Scientist: The target is a putative bacterial pterin-4-alpha-carbinolamine dehydratase: MTKLSEEQISLALENLRGWHRQGDMLSKTFKLPDFPRAIAFVTQIGFLAEAAAHHPDIDIRYNKVTLALTTHDAGGLTDKDIALALAADEAIN

The starting minibinder is: GDYDDFEIRLFRDGDNYYLRIRYYDPDRDRYEYYTFRKKASDPHFFLYLLLKLFQFLYYYFRRR

This is the structural model for those sequences.
């Protein structure tokens, strides 16, 4: 699996509104209407991650869900991180 | 209930993934902590931890 170049990351971020890049990680905090919907969102992310064989760090603070993405084995961001970030944005819809 | 008193984290640390839950128990006037882990090499580690989360939520809401 191949670590993305700076140019590739910059281009990918044009389609990732609200995602923050810090070094080798992407993160975004999603604010849901309530706790049950936060859990429903996390559940959907969990199955999407399982299907992709790529899993985020997830932080749930009641109605706020923060996803953090990186590819540990690549030491940075890969296409898998970008794909999961896009899937998360679609799931919140 | 207070929304700030309830924190759930799923994260990788080394060779394991962890589920860590912290909540404030007003009956005991203290925070309670739960930790579950699974080797990241287990093919279904993430589903295992989600199952643990749902088991905790069932237990938690059953008391309310």
């Amino acid at each position: 699996m191949t670590k993305l170049s700076e140019e590739q990351i910059s281009l990918a971020l044009e389609n990732l509104r609200g995602w923050h890049r810090q070094g080798d990680m992407l993160s975004k905090t999603f604010k849901l209407p309530d706790f049950p919907r936060a859990i429903a969102f996390v559940t959907q992310i969990g199955f999407l991650a399982e299907a992709a064989a790529h899993h985020p760090d997830i932080d749930i603070r009641y109605n706020k869900v923060t996803l953090a993405l990186t590819t540990h084995d690549a030491g940075g961001l890969t296409d898998k991180d970008i794909a999961l970030a896009l899937a998360a944005d679609e799931a919140i819809n | 209930g207070d929304y700030d008193d309830f924190e759930i984290r799923l994260f990788r640390d080394g060779d394991n993934y962890y589920l860590r839950i912290r909540y404030y128990d007003p009956d005991r006037d203290r925070y309670e902590y739960y930790t579950f882990r699974k080797k990241a090499s287990d093919p279904h580690f993430f589903l295992y931890l989600l199952l643990k989360l749902f088991q905790f939520l069932y237990y938690y809401f059953r008391r309310r």

How does it sit?

Colleague: The structures and outcomes here are computed predictions, plausible but never checked by measurement. The binder's first strand pairs with a target strand, with binder Ile8 and Leu10 making backbone hydrogen bonds to target Ile60 and Ile58. Alongside, the binder's helix lays Phe46 against target Gly46, His55 and Ile58, and continues over a hydrophobic patch around target Ile39 and Phe35.

Scientist: What do the binder swaps H44N and F61R do?

Colleague: The modelled interaction gets weaker. Binder Asn44 lacks the histidine's hydrogen bond to target Glu50, and Arg61 gives up aromatic packing against target Phe35. Either could matter.

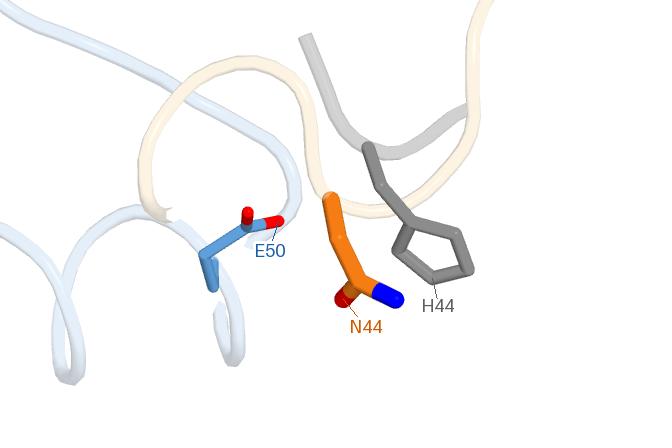
H44N beside target Glu50, with the old side chain gray, the new one orange and target residues blue. Each close-up shows one of several predicted models, with close polar atoms joined by dashes; the text goes by what most predictions agree on, which may be fewer bonds.

Scientist: And F6I with F45W?

Colleague: A predicted loss. Binder Ile6 still meets target Phe35 but loses the backbone bond to target Tyr62. Binder Trp45 stays against target His55, while neighbouring Phe46 leaves target Ile58, perhaps because the helix shifts.

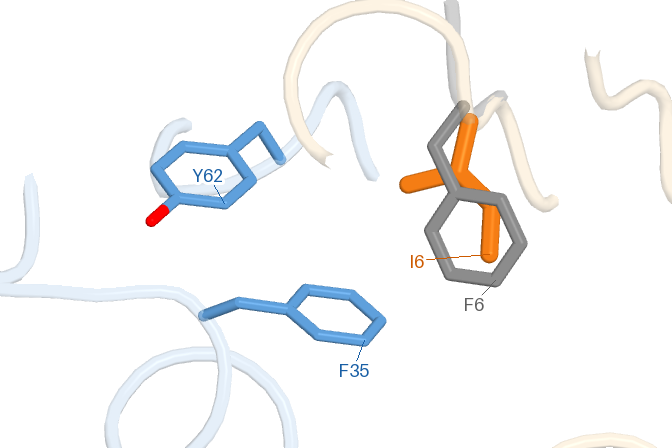
F6I with target Phe35 and Tyr62.

Scientist: What about F6Y and F45S?

Colleague: The prediction hardly moves, so the baseline stays. Binder Tyr6 only grazes the target and Ser45 loses steady contact, while binder Tyr17 gains a hydrogen bond to target His55. Neither original phenylalanine seems essential.

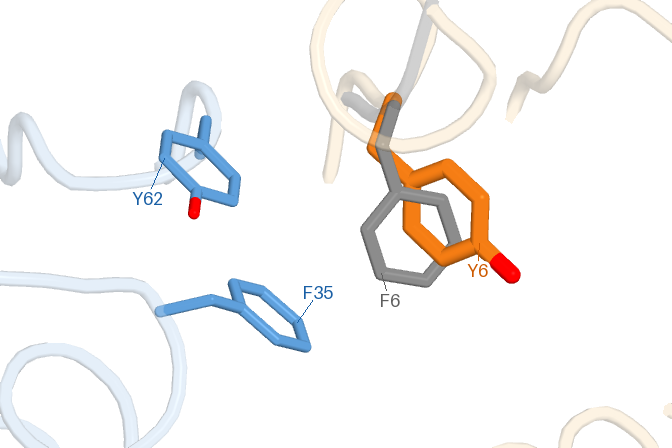
F6Y with target Phe35 and Tyr62.

Scientist: How do I8K, Y17Q and F46S fare?

Colleague: The modelled interface deteriorates sharply. This candidate cannot be placed reliably, so its contacts are unknown. The replaced side chains covered target Phe35, Ile60, His55 and Ile58, a job polar replacements probably do poorly.

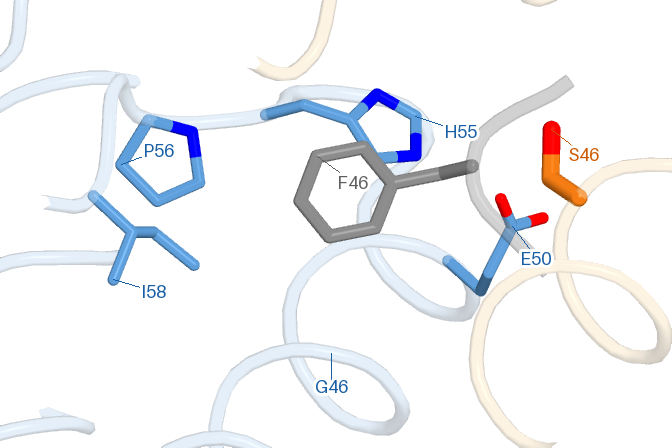
F46S with target Gly46, His55 and Ile58.

Scientist: What happens with L10I and H44G?

Colleague: A predicted gain, making this the baseline. Binder Ile10 keeps the backbone bond to target Ile58 without leucine's packing, and Gly44 drops the hydrogen bond to target Glu50. Binder Tyr3 and Phe46 pick up target Phe35 and Pro56, respectively. Isoleucine may suit the strand and glycine the loop, but the contacts offer no clear explanation.

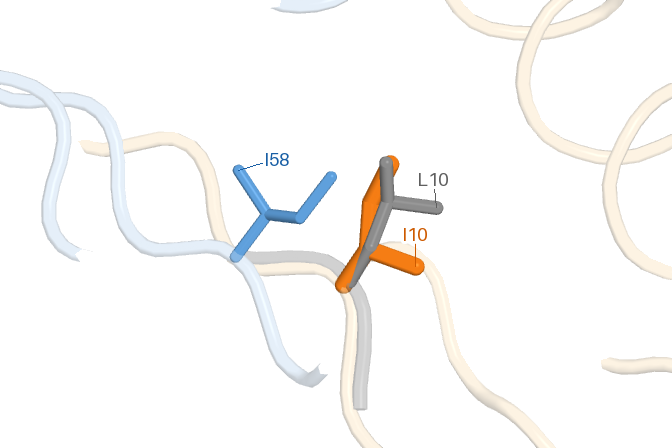
L10I beside target Ile58.

Scientist: And D4A, I10W, Y17F and F45V together?

Colleague: The modelled interaction gets much weaker. Binder Trp10 packs against target Ile58, while binder Phe46 loses target His55, Pro56 and Ile58, suggesting that the bulky tryptophan crowds it out. Binder Phe17 also lacks the hydroxyl that bonded to the target His55 backbone.

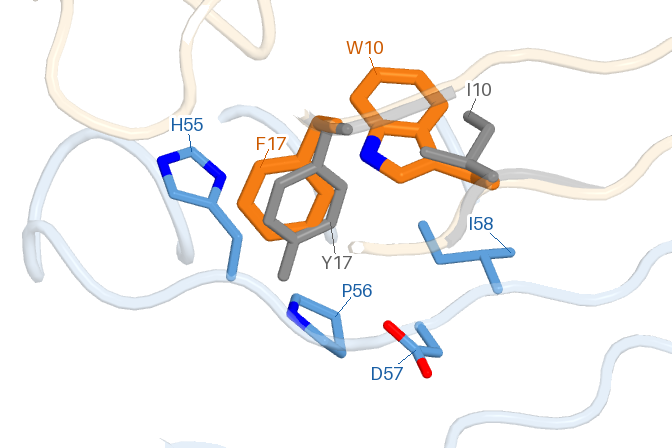
I10W and Y17F with target His55 through Ile58.

Scientist: What do D4E, E7H and Y17W give?

Colleague: The modelled interface improves, and all three are carried forward. The binder's longer Glu4 reaches target Tyr62. Its His7 trades a salt bridge with target Arg61 for hydrogen bonds to target Asp59 and Arg61. Its Trp17 gives up a hydrogen bond but spreads a broad ring over target His55 and Pro56. Their contributions cannot be separated.

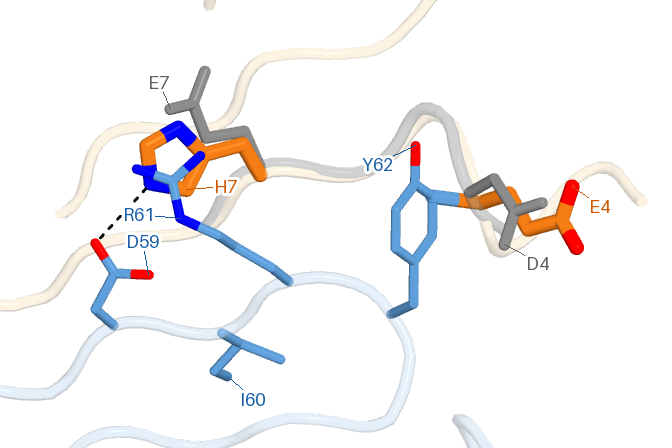
E7H and D4E with target Asp59, Arg61 and Tyr62.

Scientist: How about E4K, F6S, H7Y and I8R?

Colleague: A large predicted loss. Binder Arg8 keeps isoleucine's contacts but brings a charge against the target's hydrophobic Phe35 and Ile60, which is probably costly. Binder Tyr7 loses histidine's hydrogen bonds, and Lys4 and Ser6 merely brush the target.

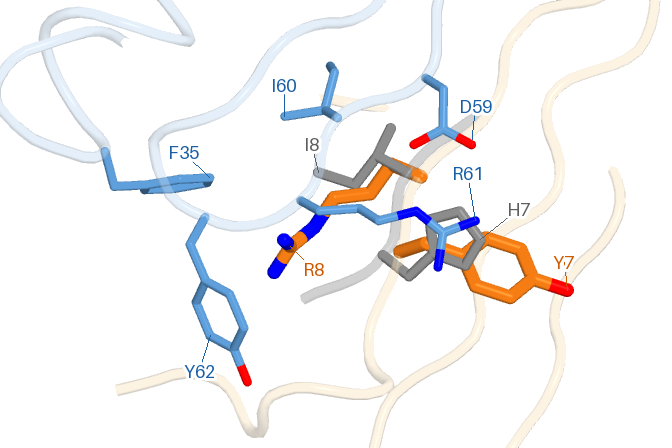
I8R and H7Y with target Phe35, Asp59, Ile60 and Arg61.

Scientist: And Y3E, D5L, F6L and W17Y?

Colleague: No real predicted change, so none is kept. Binder Glu3 forms a salt bridge with target Lys64, and Leu6 adds a backbone bond to target Tyr62. Binder Tyr17 exchanges tryptophan's packing for a hydrogen bond, so the effects may cancel.

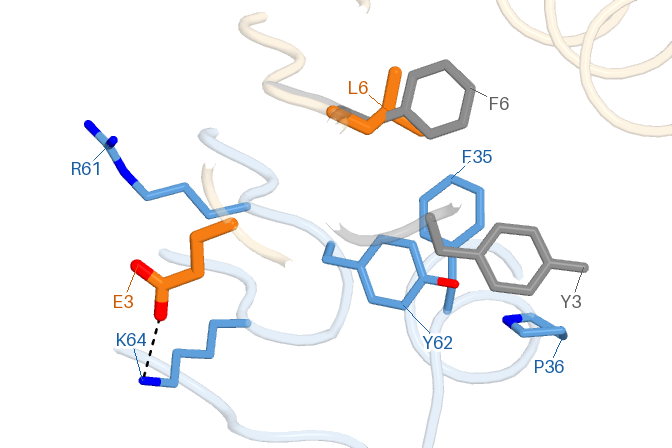
F6L and Y3E with target Phe35, Tyr62 and Lys64.

Scientist: What about G1S, Y3E and R63K?

Colleague: The modelled interaction holds level, and the baseline stands. Binder Glu3 settles against target Tyr62, but binder positions 1 and 63 have no lasting contact before or after.

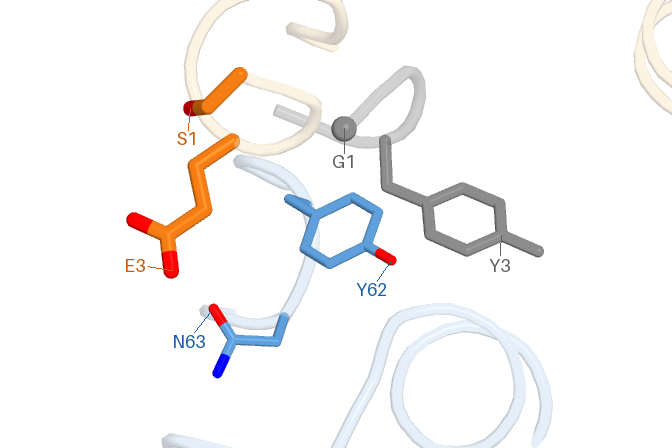
Y3E and G1S with target Tyr62 and Asn63, the old binder overlaid on the new pose.

Scientist: And Y3E paired with L51K?

Colleague: The prediction is essentially unchanged, and neither is kept. Binder Glu3 pairs with the oppositely charged target Lys64, but such bridges often add little when exposed to water. Binder position 51 stays off the interface.

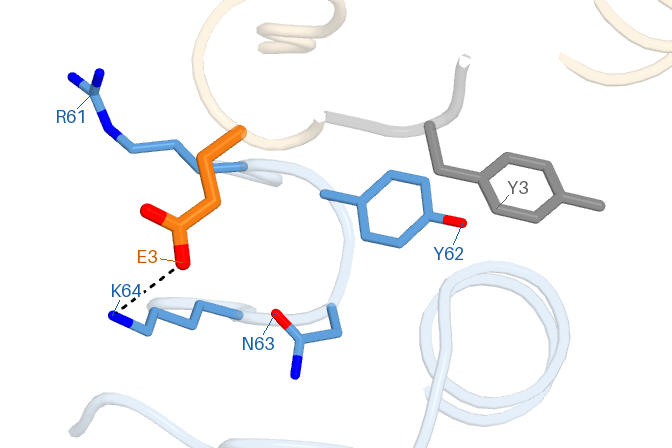
Y3E with target Tyr62 and Lys64, the old binder overlaid on the new pose.

Scientist: What comes of E4D, F6G, H7R and R12K?

Colleague: A predicted tie, leaving the baseline in place. Binder Asp4 and Gly6 release target Tyr62 and Phe35. Binder Arg7 gains a salt bridge to target Asp59, possibly offset by the nearby positive target Arg61. Binder Lys12 preserves arginine's contacts.

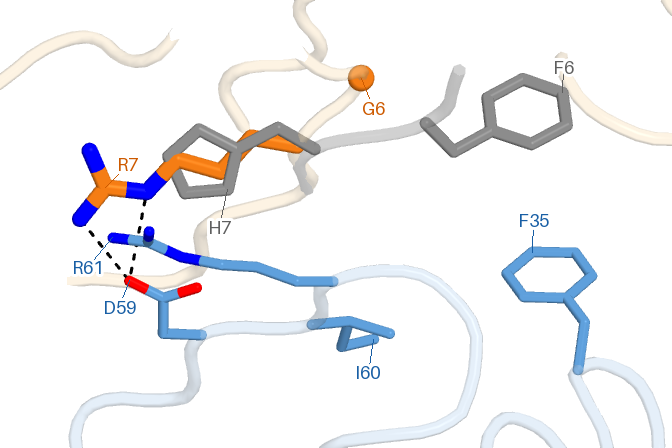
H7R and F6G with target Phe35, Asp59 and Arg61.

Scientist: How do F11H, R12Y and F45T do?

Colleague: The modelled interface deteriorates. Binder His11 scarcely reaches target Asp57, where phenylalanine packed, and Thr45 leaves target His55. Binder Tyr12 retains target Asp57 and His72. Since an earlier candidate tolerated serine at 45, the strand swaps seem likelier causes.

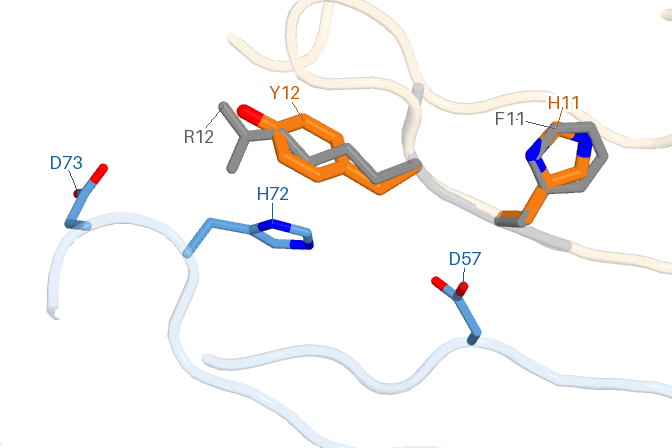
R12Y and F11H with target Asp57, His72 and Asp73.

Scientist: And R9F, F45W, L50G and F54Y?

Colleague: They bring a predicted loss. Binder Phe9 adds packing along the target strand, and Tyr54 hydrogen-bonds to target Thr43. However, binder Gly50 loses target Gly46, and binder Leu47 loses target Phe47 and Glu50. Glycine may both leave a gap and loosen the helix.

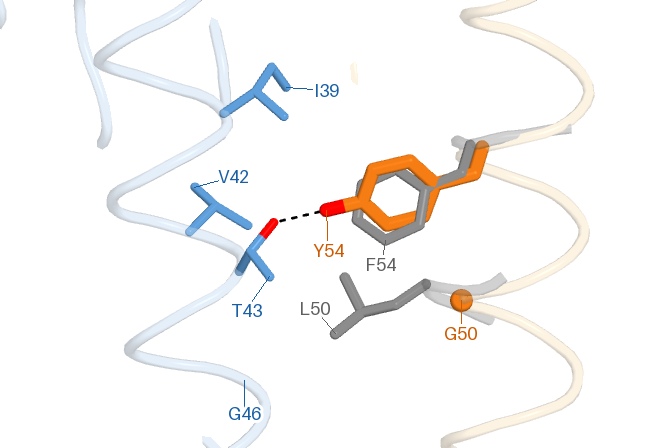
F54Y and L50G with target Ile39, Thr43 and Gly46.

Scientist: What about Y3E, F6L, Y34F and Y59E?

Colleague: The modelled interaction gets stronger, and this candidate becomes the baseline. Binder Glu3 lies against target Phe35 and Tyr62, Leu6 makes lighter contact than phenylalanine did, and binder Phe46 regains target Pro56. Y3E and F6L also appeared in a neutral candidate, and binder positions 34 and 59 make no lasting contact, so the cause is unclear.

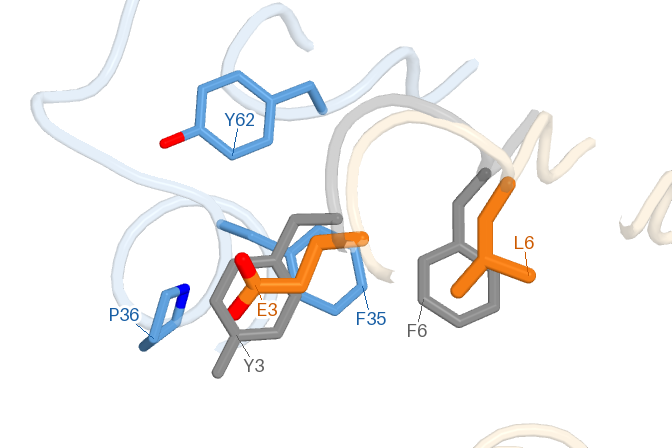
F6L and Y3E with target Phe35, Pro36 and Tyr62.

Scientist: What do F46K and F54H do?

Colleague: The predicted loss is large. Binder Lys46 keeps target His55 but abandons target Gly46, Pro56 and Ile58 for Ala49 and Glu50. A flexible, charged chain probably cannot fill the ring's place. Binder His54 adds a hydrogen bond to target Thr43 but makes the helix face more polar still.

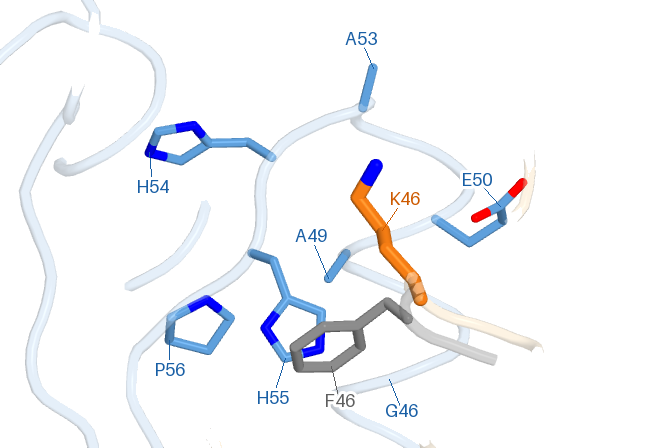
F46K with target Gly46, Ala49, Glu50, His55 and Pro56.

Scientist: And I8Y, F45S and L53M?

Colleague: The modelled interaction becomes far weaker. Binder Tyr8 holds target Ile60 but loses target Phe35, while binder Glu3 and Glu4 slip off target Phe35 and Tyr62. Binder Met53 gains target Ile39, and Ser45 leaves target His55. With F45S tolerated earlier, a poorly fitting tyrosine is a plausible cause.

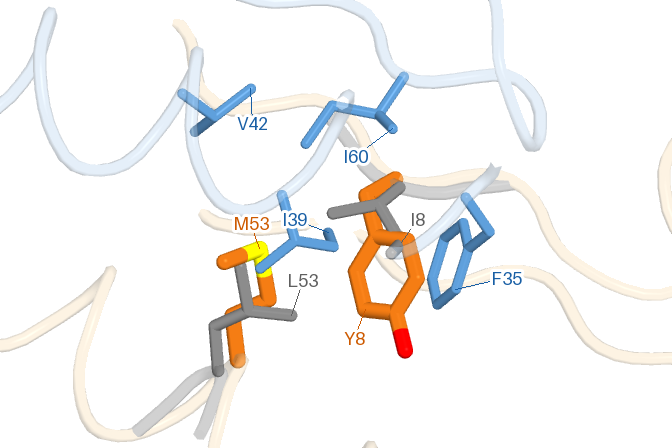
I8Y and L53M with target Phe35, Ile39 and Ile60.

Scientist: Which design comes out best?

Colleague: The one combining Y3E, D4E, F6L, E7H, L10I, Y17W, Y34F, H44G and Y59E. It shows a large predicted gain over the start, with a confidently modelled interface.

Its sequence is: GDEEDLHIRIFRDGDNWYLRIRYYDPDRDRYEYFTFRKKASDPGFFLYLLLKLFQFLYEYFRRR

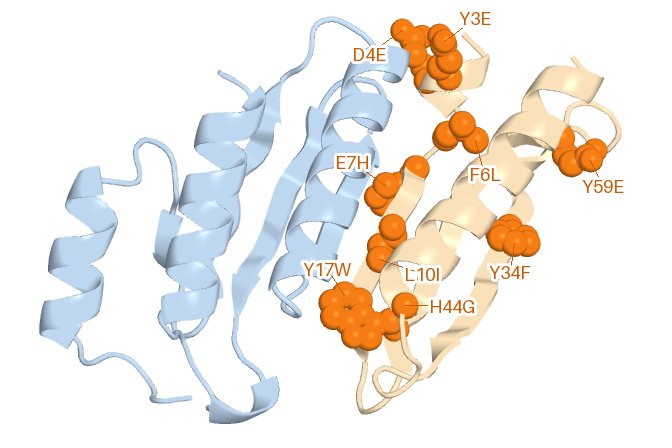
The final complex, with the target pale blue, the binder pale orange and side chains changed from the start as orange spheres.

Scientist: So what does this target want from a binder?

Colleague: The predictions favor a paired strand beside a hydrophobic helix face, though grouped swaps make each residue's role an inference. On the binder strand, isoleucines at 8 and 10 suit the backbone pairing with target Ile60 and Ile58. Binder His7 offers hydrogen bonds to target Asp59 and Arg61, while binder Phe11 and Arg12 hold target Asp57. A large ring at binder position 17 covers target His55 and Pro56, though tyrosine also appears workable.

On the binder helix, the predictions favor an aromatic Phe46 against target Gly46, His55, Pro56 and Ile58. Nonpolar binder residues Leu47, Phe54, Leu57 and Phe61 cover the surface from target Phe47 to Phe35. Binder positions 3, 6 and 45 seem more forgiving.

The predictions argue against charge or a bulky ring at binder position 8, tryptophan at 10, a polar side chain at 46 and glycine at 50. Extra salt bridges at the rim bring no evident predicted gain, so preserving the central hydrophobic fit comes first.